# Shaping an antibody against the Pseudomonas carbon storage regulator

The target is a carbon storage regulator from Pseudomonas, a member of a family of small RNA-binding proteins. Its site combines several strands and their adjoining loops with a short helix at the end of the chain.

Target sequence: MDFTTKEGNAMSHLILTRRFGQSIVINVAPGADPEQALHQLLRDGITVEINRVEHGNVRVSIDAPRTIQILQVELIHS

The binder is an antibody Fv with a heavy chain (HC) and a light chain (LC).

Starting design: VH: QVQLVQSGAEVKKPGSSVKVSCKASGGTSNVNAWSWVRQAPGQGLEWMGGILLNLDRINYAQKFQGRVTITADESTSTAYMELSSLRSEDTAVYYCARVVVDRDTIEDIWGQGTMVTVSS VL: DIQMTQSPSTLSASVGDRVTITCRASRDIINNLAWYQQKPGKAPKLLIYLASKLASGVPSRFSGSGSGTEFTLTISSLQPDDFATYYCQQKDSYSSYTFGGGTKVEIK

Computed backbone of the complex, before any changes:
Amino acid sequence: MDFTTKEGNAMSHLILTRRFGQSIVINVAPGADPEQALHQLLRDGITVEINRVEHGNVRVSIDAPRTIQILQVELIHS
Amino acid sequence: QVQLVQSGAEVKKPGSSVKVSCKASGGTSNVNAWSWVRQAPGQGLEWMGGILLNLDRINYAQKFQGRVTITADESTSTAYMELSSLRSEDTAVYYCARVVVDRDTIEDIWGQGTMVTVSS
Amino acid sequence: DIQMTQSPSTLSASVGDRVTITCRASRDIINNLAWYQQKPGKAPKLLIYLASKLASGVPSRFSGSGSGTEFTLTISSLQPDDFATYYCQQKDSYSSYTFGGGTKVEIK
């Protein structure tokens, strides 16, 4: 999943839609250095904003360091 | 690189149970989830259930609720599916599957399948 | 559970043909739909996720489209390797991820 960064190459921005009972998994990105990921998380954090709620659908914006991966839980089940 | 190796074929009598194992080898997934899918001879794919260890979440298809138990042992990278009260209609190939998530895309990895034959 | 209706059940085509397979969900699943290819005696292989995104290593002749309740898989120019059975799967329900009935693509 590709992201457009807000602060050059340090941050990413994801927009996705969730409905009741649906989850997001947050983890260290594949291949990222865990120590760097922790440092960037402590500095920048993860910001989650609910933009819109319509007909049971929730539009969510997430800003996170590029070392942090954000996935819809449905992607991790076959 | 990652492979899923399932336990061998089984012949079972009606009313008994079967427990199929699935071991991940050749690496580890960054996502700790397993899915079980079966396919009767000449028929389509049927999702049975899955386990997401990150959230301690187990989901079963309604059709199998009460007869299927899915478990996983993180220390051995092995998942199990147990189906009880077997009937002839449960004769099928049983697959386990996992997803490998990369930065830009995903890939699924499936076991080789385990044939379970239920006959008197 | 969300029912997935896949059509056609069987499709005859020649190498080079444009092939379109449809899948309908019994309720809105947004874009939470996957497409799989399965060859005889083999496990399924993921082709498309989130309705339109290609899985790793999948040729660009495969494409997916749709949202809500109606989805299509398109093979722009059928190759010999593409004769197989194709399944859709909804992944919107956190309690169940149901498959469509399958579409067998056969040589004409």
């Amino acid at each position: 999943m590709d992201f457009t960064t807000k602060e050059g190459n340090a941050m990413s921005h994801l927009i996705l839609t969730r409905r009741f009972g649906q989850s997001i998994v947050i983890n260290v990105a594949p291949g990222a250095d865990p120590e760097q990921a922790l440092h960037q998380l402590l500095r920048d954090g993860i910001t989650v904003e609910i933009n819109r709620v319509e007909h049971g659908n929730v539009r969510v914006s997430i800003d996170a360091p590029r070392t942090i991966q954000i996935l819809q839980v449905e992607l991790i089940h076959s | 690189q990652v492979q899923l190796v399932q336990s061998g074929a089984e012949v079972k009598k009606p009313g008994s149970s079967v427990k199929v194992s699935c071991k991940a080898s050749g690496g580890t997934s960054n996502v700790n989830a397993w899915s079980w899918v079966r396919q009767a001879p000449g028929q389509g794919l049927e999702w049975m259930g899955g386990i997401l260890l990150n959230l301690d979440r187990i989901n079963y298809a309604q059709k199998f609720q009460g007869r299927v138990t899915i478990t996983a042992d993180e220390s051995t990278s092995t998942a199990y599916m147990e189906l009880s009260s077997l009937r002839s209609e449960d004769t099928a190939v049983y697959y386990c599957a996992r997803v490998v998530v990369d930065r830009d895309t995903i890939e699924d990895i499936w076991g080789q399948g385990t044939m379970v034959t239920v006959s008197s | 559970d969300i029912q997935m209706t896949q059509s056609p059940s069987t499709l005859s085509a020649s190498v080079g043909d444009r092939v379109t397979i449809t899948c309908r969900a019994s309720r809105d699943i947004i874009n939470n739909l996957a497409w799989y290819q399965q060859k005889p005696g083999k496990a399924p292989k993921l082709l498309i996720y989130l309705a339109s995104k290609l899985a790793s290593g999948v040729p660009s002749r495969f494409s997916g489209s749709g949202s809500g309740t109606e989805f299509t898989l398109t093979i722009s120019s059928l190759q010999p390797d593409d004769f197989a059975t194709y399944y859709c799967q909804q992944k919107d329900s956190y309690s169940s991820y149901t498959f469509g009935g399958g579409t067998k693509v056969e040589i004409k």

Numbering runs sequentially along each chain and follows no antibody scheme. Each variant is made from, and compared with, the best design so far, called the parent. All structures and binding effects here are computed, and none is measured.

## 1. HC Leu55 and LC Asp92

With HC leucine 55 changed to valine and LC aspartate 92 to glutamate, the predicted hold on the target is looser than the parent's. LC Asp92 forms a salt bridge with target Arg19 and hydrogen bonds with target Gln22, while HC Leu55 only grazes target Ser23. Glutamate keeps the charge but may be too long for that arrangement. The variant has no reliable pose, however, and either replacement could be responsible.

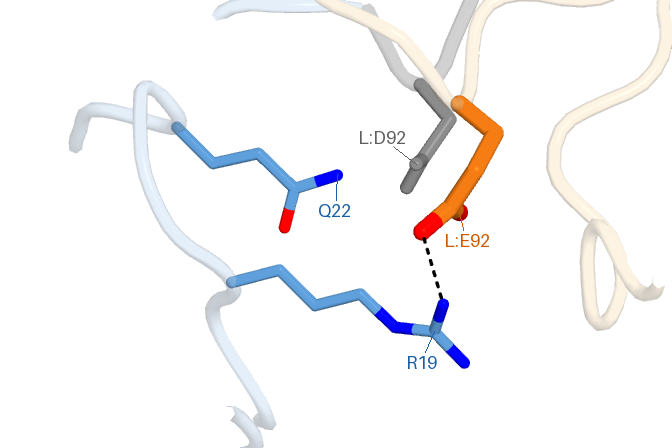
LC aspartate 92 to glutamate beside target Arg19 and Gln22, with the old side chain gray, the new one orange and the target residues blue. The close-ups each come from a single predicted structure, whose polar contacts are dashed; the text goes by what most predictions agree on, which may be fewer bonds.

## 2. HC Val31 and HC Arg57

Changing HC valine 31 to tryptophan and HC arginine 57 to lysine boosts predicted affinity. The valine touches only target Ile76. The much larger tryptophan also covers target Val25, Ile26, Asn27 and Leu71, and hydrogen bonds to target Gln69. HC Lys57 gives up the arginine's hydrogen bond to target Ser23, and HC Ile106 takes over from LC Tyr49 against target Leu75.

A broad ring on a largely hydrophobic patch is a plausible explanation, though the two replacements are not tested separately. Both go into the new parent.

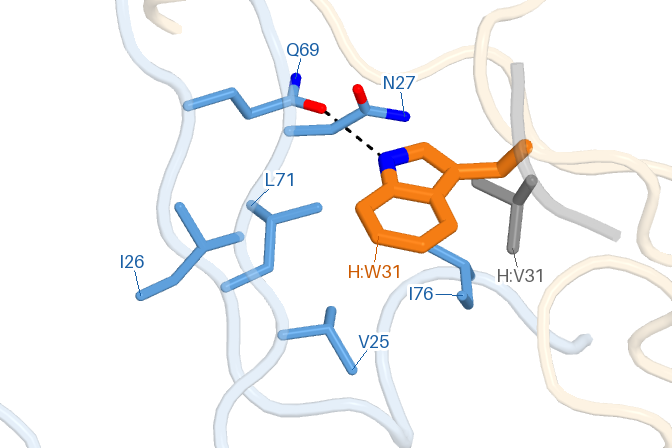
HC valine 31 to tryptophan, with target Val25, Ile26, Asn27, Gln69, Leu71 and Ile76.

## 3. LC Tyr97

With LC tyrosine 97 changed to proline, binding is predicted to be enhanced. The tyrosine rests against target Glu74 and His77, whereas proline makes no lasting contact. The gains appear nearby: HC Ala33 meets target His77, HC Ser35 hydrogen bonds to it, and LC Tyr94 reaches target Glu74.

Removing the bulky ring may let the target's tail settle better between the chains, even though HC Trp31 leaves target Leu71 and HC Trp47 loses its bond to target Ser78. The proline is carried forward.

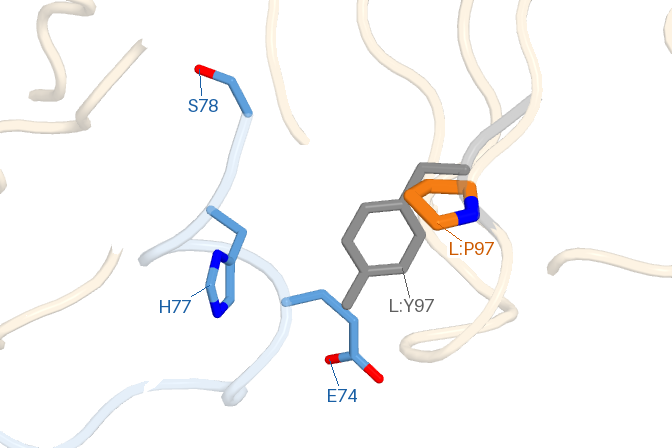
LC tyrosine 97 to proline, with target Glu74, His77 and Ser78.

## 4. HC Leu52 and LC Asp92

The computed effect of HC leucine 52 to serine plus LC aspartate 92 to threonine is a large reduction in binding. Serine gives up most of leucine's hydrophobic contact with target Ile76. Uncharged threonine loses the salt bridge to target Arg19, along with the hydrogen bonds to target Gln22. Either loss could matter, and the parent stays.

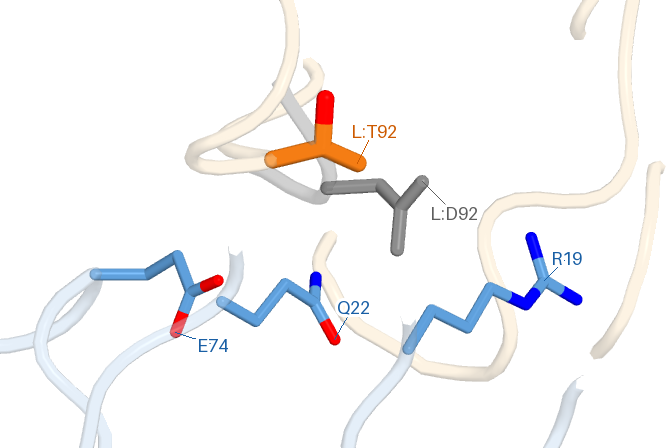
LC aspartate 92 to threonine, with target Arg19, Gln22 and Glu74.

## 5. LC Tyr94

When LC tyrosine 94 is changed to leucine, predicted binding holds steady. Leucine lies against target Val73, Glu74 and His77 just as tyrosine does, but lacks its hydrogen bond to the histidine. Covering this face of the helix seems to matter more than that bond. The replacement is not kept.

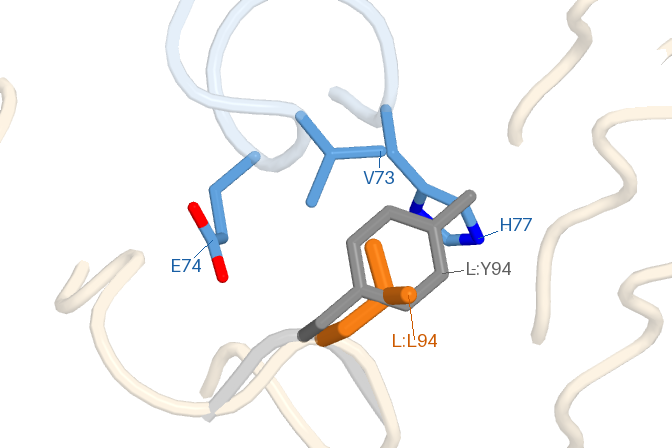
LC tyrosine 94 to leucine, with target Val73, Glu74 and His77.

## 6. LC Lys91

For this binder, LC lysine 91 to histidine greatly hinders modelled binding. The lysine runs alongside target Glu74 and Ser78 and donates a hydrogen bond to the backbone of target His77. With histidine, no dependable complex emerges. A shorter, mostly neutral ring probably cannot supply lysine's reach or its charge beside an acidic residue.

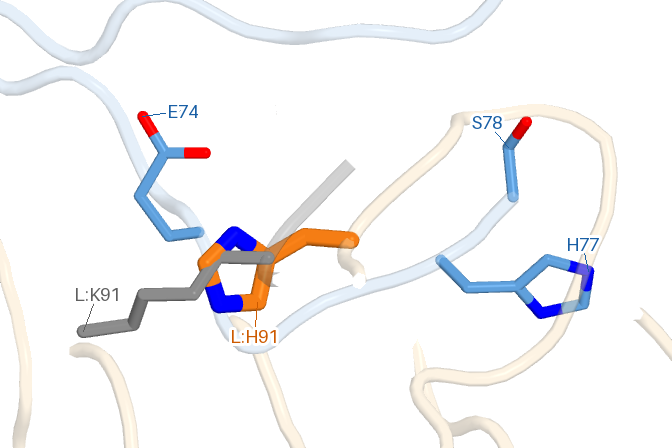
LC lysine 91 to histidine, with target Glu74, His77 and Ser78.

## 7. HC Val101 and LC Asp28

With HC valine 101 changed to asparagine and LC aspartate 28 to tyrosine, the predicted grip is far looser. In the parent, HC Val101 touches target Leu71 and bonds through its backbone to target Gln69, while the LC Asp28 backbone bonds to target Arg19. Putting a polar group by the leucine or removing an acid near the arginine could each hurt, but the variant's pose is too uncertain to tell.

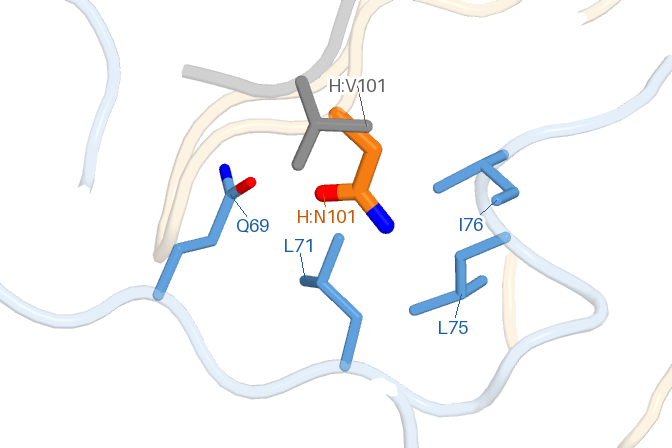
HC valine 101 to asparagine, laid onto the parent's pose, with target Gln69, Leu71, Leu75 and Ile76.

## 8. HC Asp104 and LC Lys91

Changing HC aspartate 104 to asparagine and LC lysine 91 to tyrosine severely compromises predicted affinity. No clear pose results. HC Asp104 only brushes target Arg66 in the parent, so suspicion falls on the loss of LC Lys91, which engages the target's tail directly.

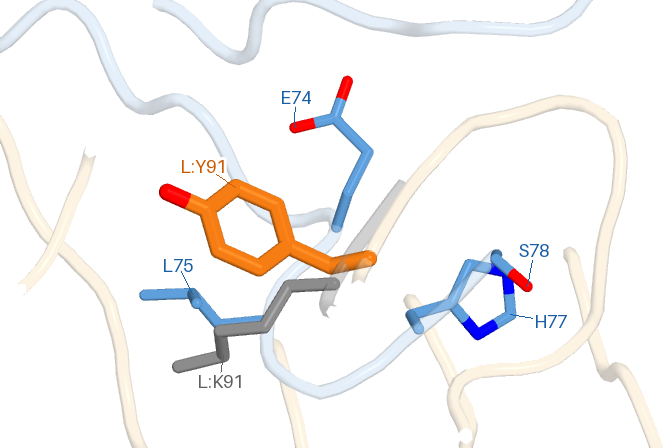
LC lysine 91 to tyrosine, with target Glu74, Leu75, His77 and Ser78.

## 9. HC Ile51

With HC isoleucine 51 changed to leucine, binding is expected to be maintained. These similar hydrophobic residues both make only glancing contact with target His77. A new backbone hydrogen bond from HC Trp34 to that histidine brings no evident benefit, and the parent keeps isoleucine.

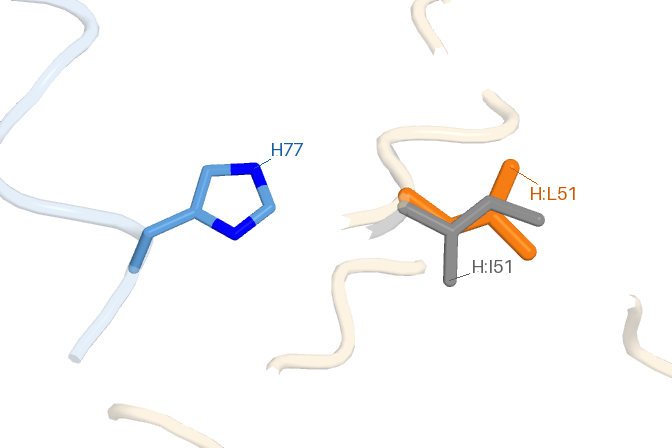
HC isoleucine 51 to leucine, with target His77.

## 10. HC Val101 and HC Arg103

The predicted effect of HC valine 101 to tyrosine plus HC arginine 103 to glutamine is neutral. Tyrosine preserves the contact with target Leu71 but not the backbone bond to target Gln69. Glutamine removes a positive charge close to target Arg66, and also the contact with it. Gains and losses may cancel, and neither replacement is kept.

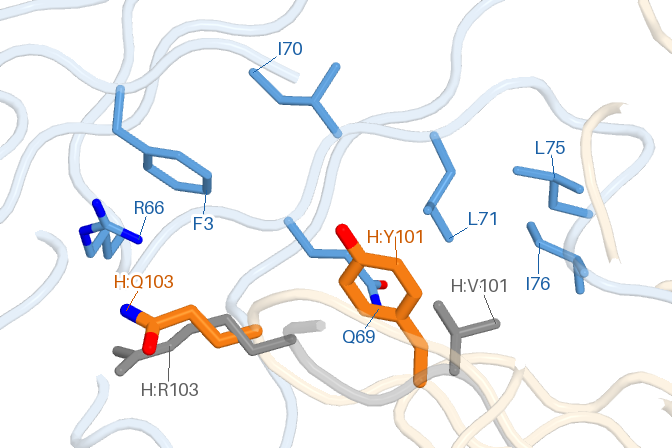
HC valine 101 to tyrosine and HC arginine 103 to glutamine, with target residues including Arg66, Gln69 and Leu71.

## 11. LC Lys91

When LC lysine 91 to tyrosine is introduced alone, computed binding declines sharply. Again the complex has no trustworthy arrangement, so this replacement is enough to account for variant 8. Histidine and tyrosine both fare badly, which suggests that the space by target Glu74 and Ser78 suits a flexible, positive side chain.

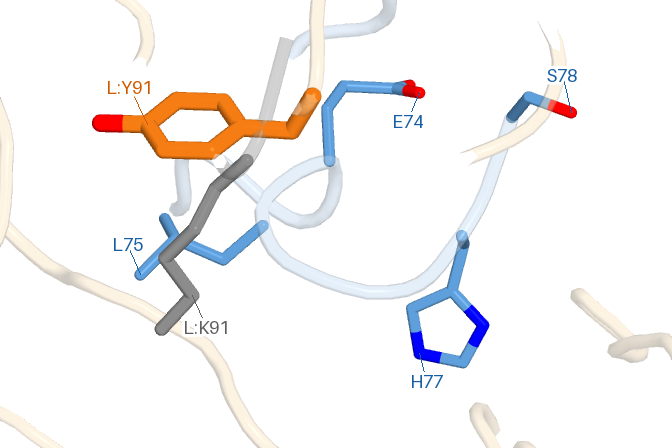
LC lysine 91 to tyrosine, beside target Glu74, Leu75, His77 and Ser78.

## 12. HC Ala97

Changing HC alanine 97 to serine hinders predicted binding. Alanine scarcely reaches target Ser78, whereas serine hydrogen bonds to it. Elsewhere, HC Asn30 loses its packing against target Asn27. These contacts do not clearly explain the result, though burying a hydroxyl can cost more than its new bond returns.

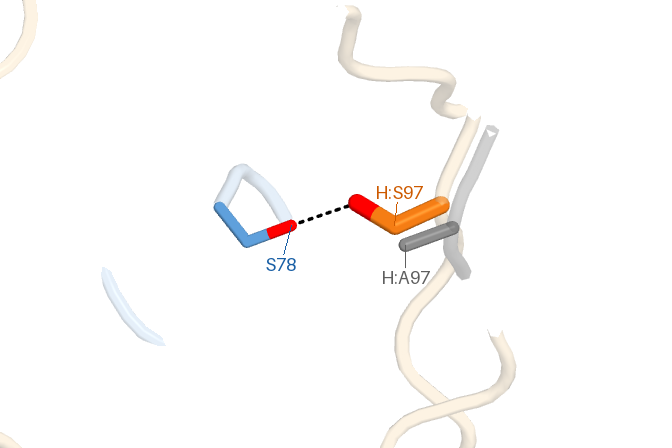
HC alanine 97 to serine, with target Ser78.

## 13. LC Gln89

With LC glutamine 89 changed to threonine, the modelled hold is much looser than the parent's. Glutamine only skims target Ser78, and threonine makes no stable contact. Yet the pose shifts: HC Ser35 loses its hydrogen bonds to target His77 and Ser78, and HC Val101 loses its bond to target Gln69. The glutamine may help shape the cleft that receives the target's tail.

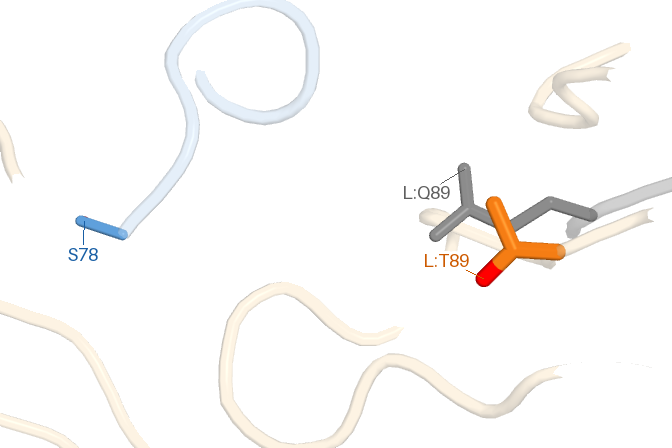
LC glutamine 89 to threonine, with target Ser78.

## 14. HC Leu55 and LC Gln89

Changing HC leucine 55 to serine and LC glutamine 89 to serine greatly weakens predicted affinity. Their light contacts with target Val25 and Ser78, respectively, disappear. HC Ala33 and HC Val99 also part from target His77, although HC Trp47 now meets it. The result fits a supporting role for LC Gln89, but the HC replacement may contribute too.

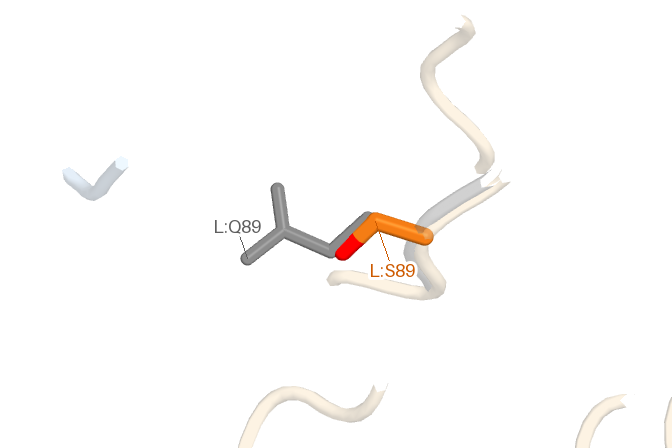
LC glutamine 89 to serine, with the parent laid onto the new pose and no target residue near enough to draw.

## 15. LC Leu50

With LC leucine 50 changed to valine, binding is expected to be reduced. Leucine sits against target Leu75, while valine only just reaches that residue and target Gln72. Both side chains are hydrophobic, so the likely problem is valine's shorter length.

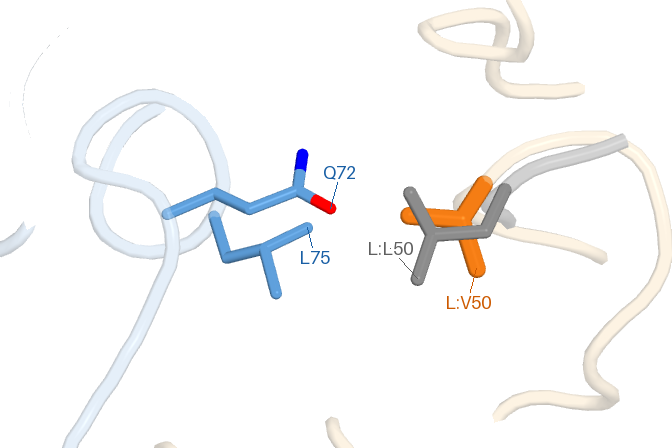
LC leucine 50 to valine, with target Gln72 and Leu75.

## 16. HC Trp31

The computed effect of HC tryptophan 31 to threonine is a large reduction in binding. Threonine retains contact with target Ile76 but loses target Val25, Ile26 and Asn27 and the hydrogen bond to target Gln69. Neighboring HC Asn30 also loses its bonds to target Asn27 and Val28. This single replacement supports the idea that the large ring secures the whole loop against the target's strand.

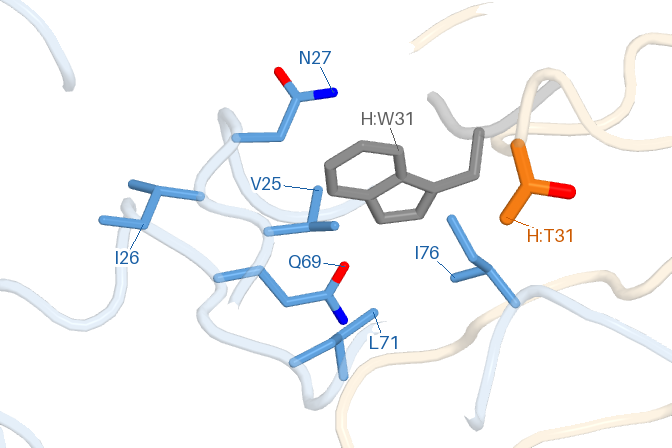
HC tryptophan 31 to threonine, with target Val25, Ile26, Asn27, Gln69, Leu71 and Ile76.

## 17. LC Arg27 and LC Tyr94

When LC arginine 27 is changed to leucine and LC tyrosine 94 to aspartate, predicted binding falls steeply. Leucine removes a like charge near target Arg19, which ought to be helpful. Aspartate, however, abandons target Val73, Glu74 and His77 for faint contacts with target Arg19, Phe20 and Gln22. A small acid probably covers the helix poorly and may be repelled by target Glu74, though its effect is not isolated here.

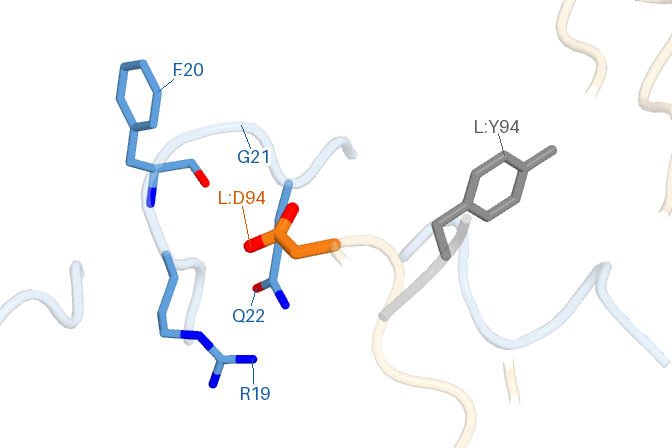
LC tyrosine 94 to aspartate, with the parent laid onto the new pose, beside target Arg19, Phe20, Gly21 and Gln22.

## 18. HC Ser35 and LC Tyr94

For this binder, HC serine 35 to lysine together with LC tyrosine 94 to leucine helps predicted binding. Lysine stays against target Ser78 but drops serine's hydrogen bonds to it and to target His77. Leucine keeps the helix contacts, trading tyrosine's bond to target His77 for a backbone bond to target Ser78. Target His77 gains contact with HC Trp47 and a bond to the HC Gly50 backbone, while leaving HC Ala33 and HC Val99.

Since the leucine alone is neutral in variant 5, the gain appears to need the lysine, by itself or in combination. Its charge may suit the end of the target chain. Both replacements are kept.

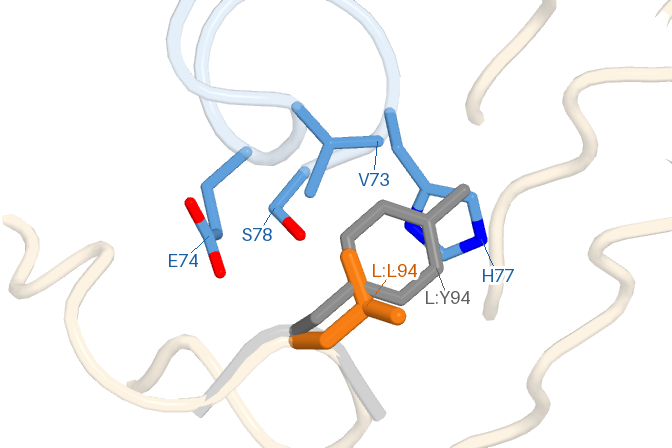
LC tyrosine 94 to leucine, with target Val73, Glu74, His77 and Ser78.

## The resulting design

Variant 18 is the best overall, with a well-defined modelled interface and far better predicted binding than the starting design. It carries five new residues: HC Trp31, HC Lys35, HC Lys57, LC Leu94 and LC Pro97.

Final design: VH: QVQLVQSGAEVKKPGSSVKVSCKASGGTSNWNAWKWVRQAPGQGLEWMGGILLNLDKINYAQKFQGRVTITADESTSTAYMELSSLRSEDTAVYYCARVVVDRDTIEDIWGQGTMVTVSS VL: DIQMTQSPSTLSASVGDRVTITCRASRDIINNLAWYQQKPGKAPKLLIYLASKLASGVPSRFSGSGSGTEFTLTISSLQPDDFATYYCQQKDSLSSPTFGGGTKVEIK

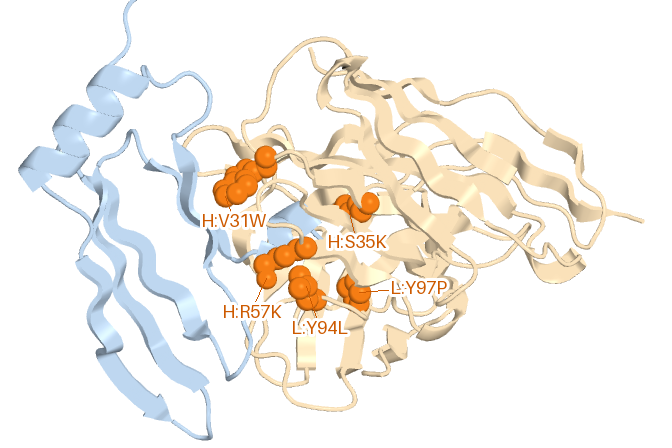
The whole final complex, with the target pale blue, the binder pale orange and the side chains that differ from the start as orange spheres.

## What this target wants from a binder

The predictions favor broad hydrophobic coverage of the strands and helix. Tryptophan at HC 31 spans target Val25 to Asn27 and Ile76, with HC Leu52 also against that isoleucine. LC 50 benefits from leucine's reach toward target Leu75, and either leucine or tyrosine at LC 94 covers the helix around target Val73.

Around the target's tail, they favor lysine at LC 91, glutamine at LC 89, proline over tyrosine at LC 97, and lysine at HC 35 paired with LC Leu94. On the loop side, aspartate at LC 92 complements target Arg19 and Gln22, although the evidence there comes only from paired replacements.

The changes to avoid, by these predictions, are rings at LC 91, shorter side chains at HC 31, LC 50 or LC 89, and probably an acid at LC 94. An added hydrogen bond is no guarantee of improvement, as serine at HC 97 shows, and a residue with little direct contact, such as LC Gln89, may still hold the interface in shape.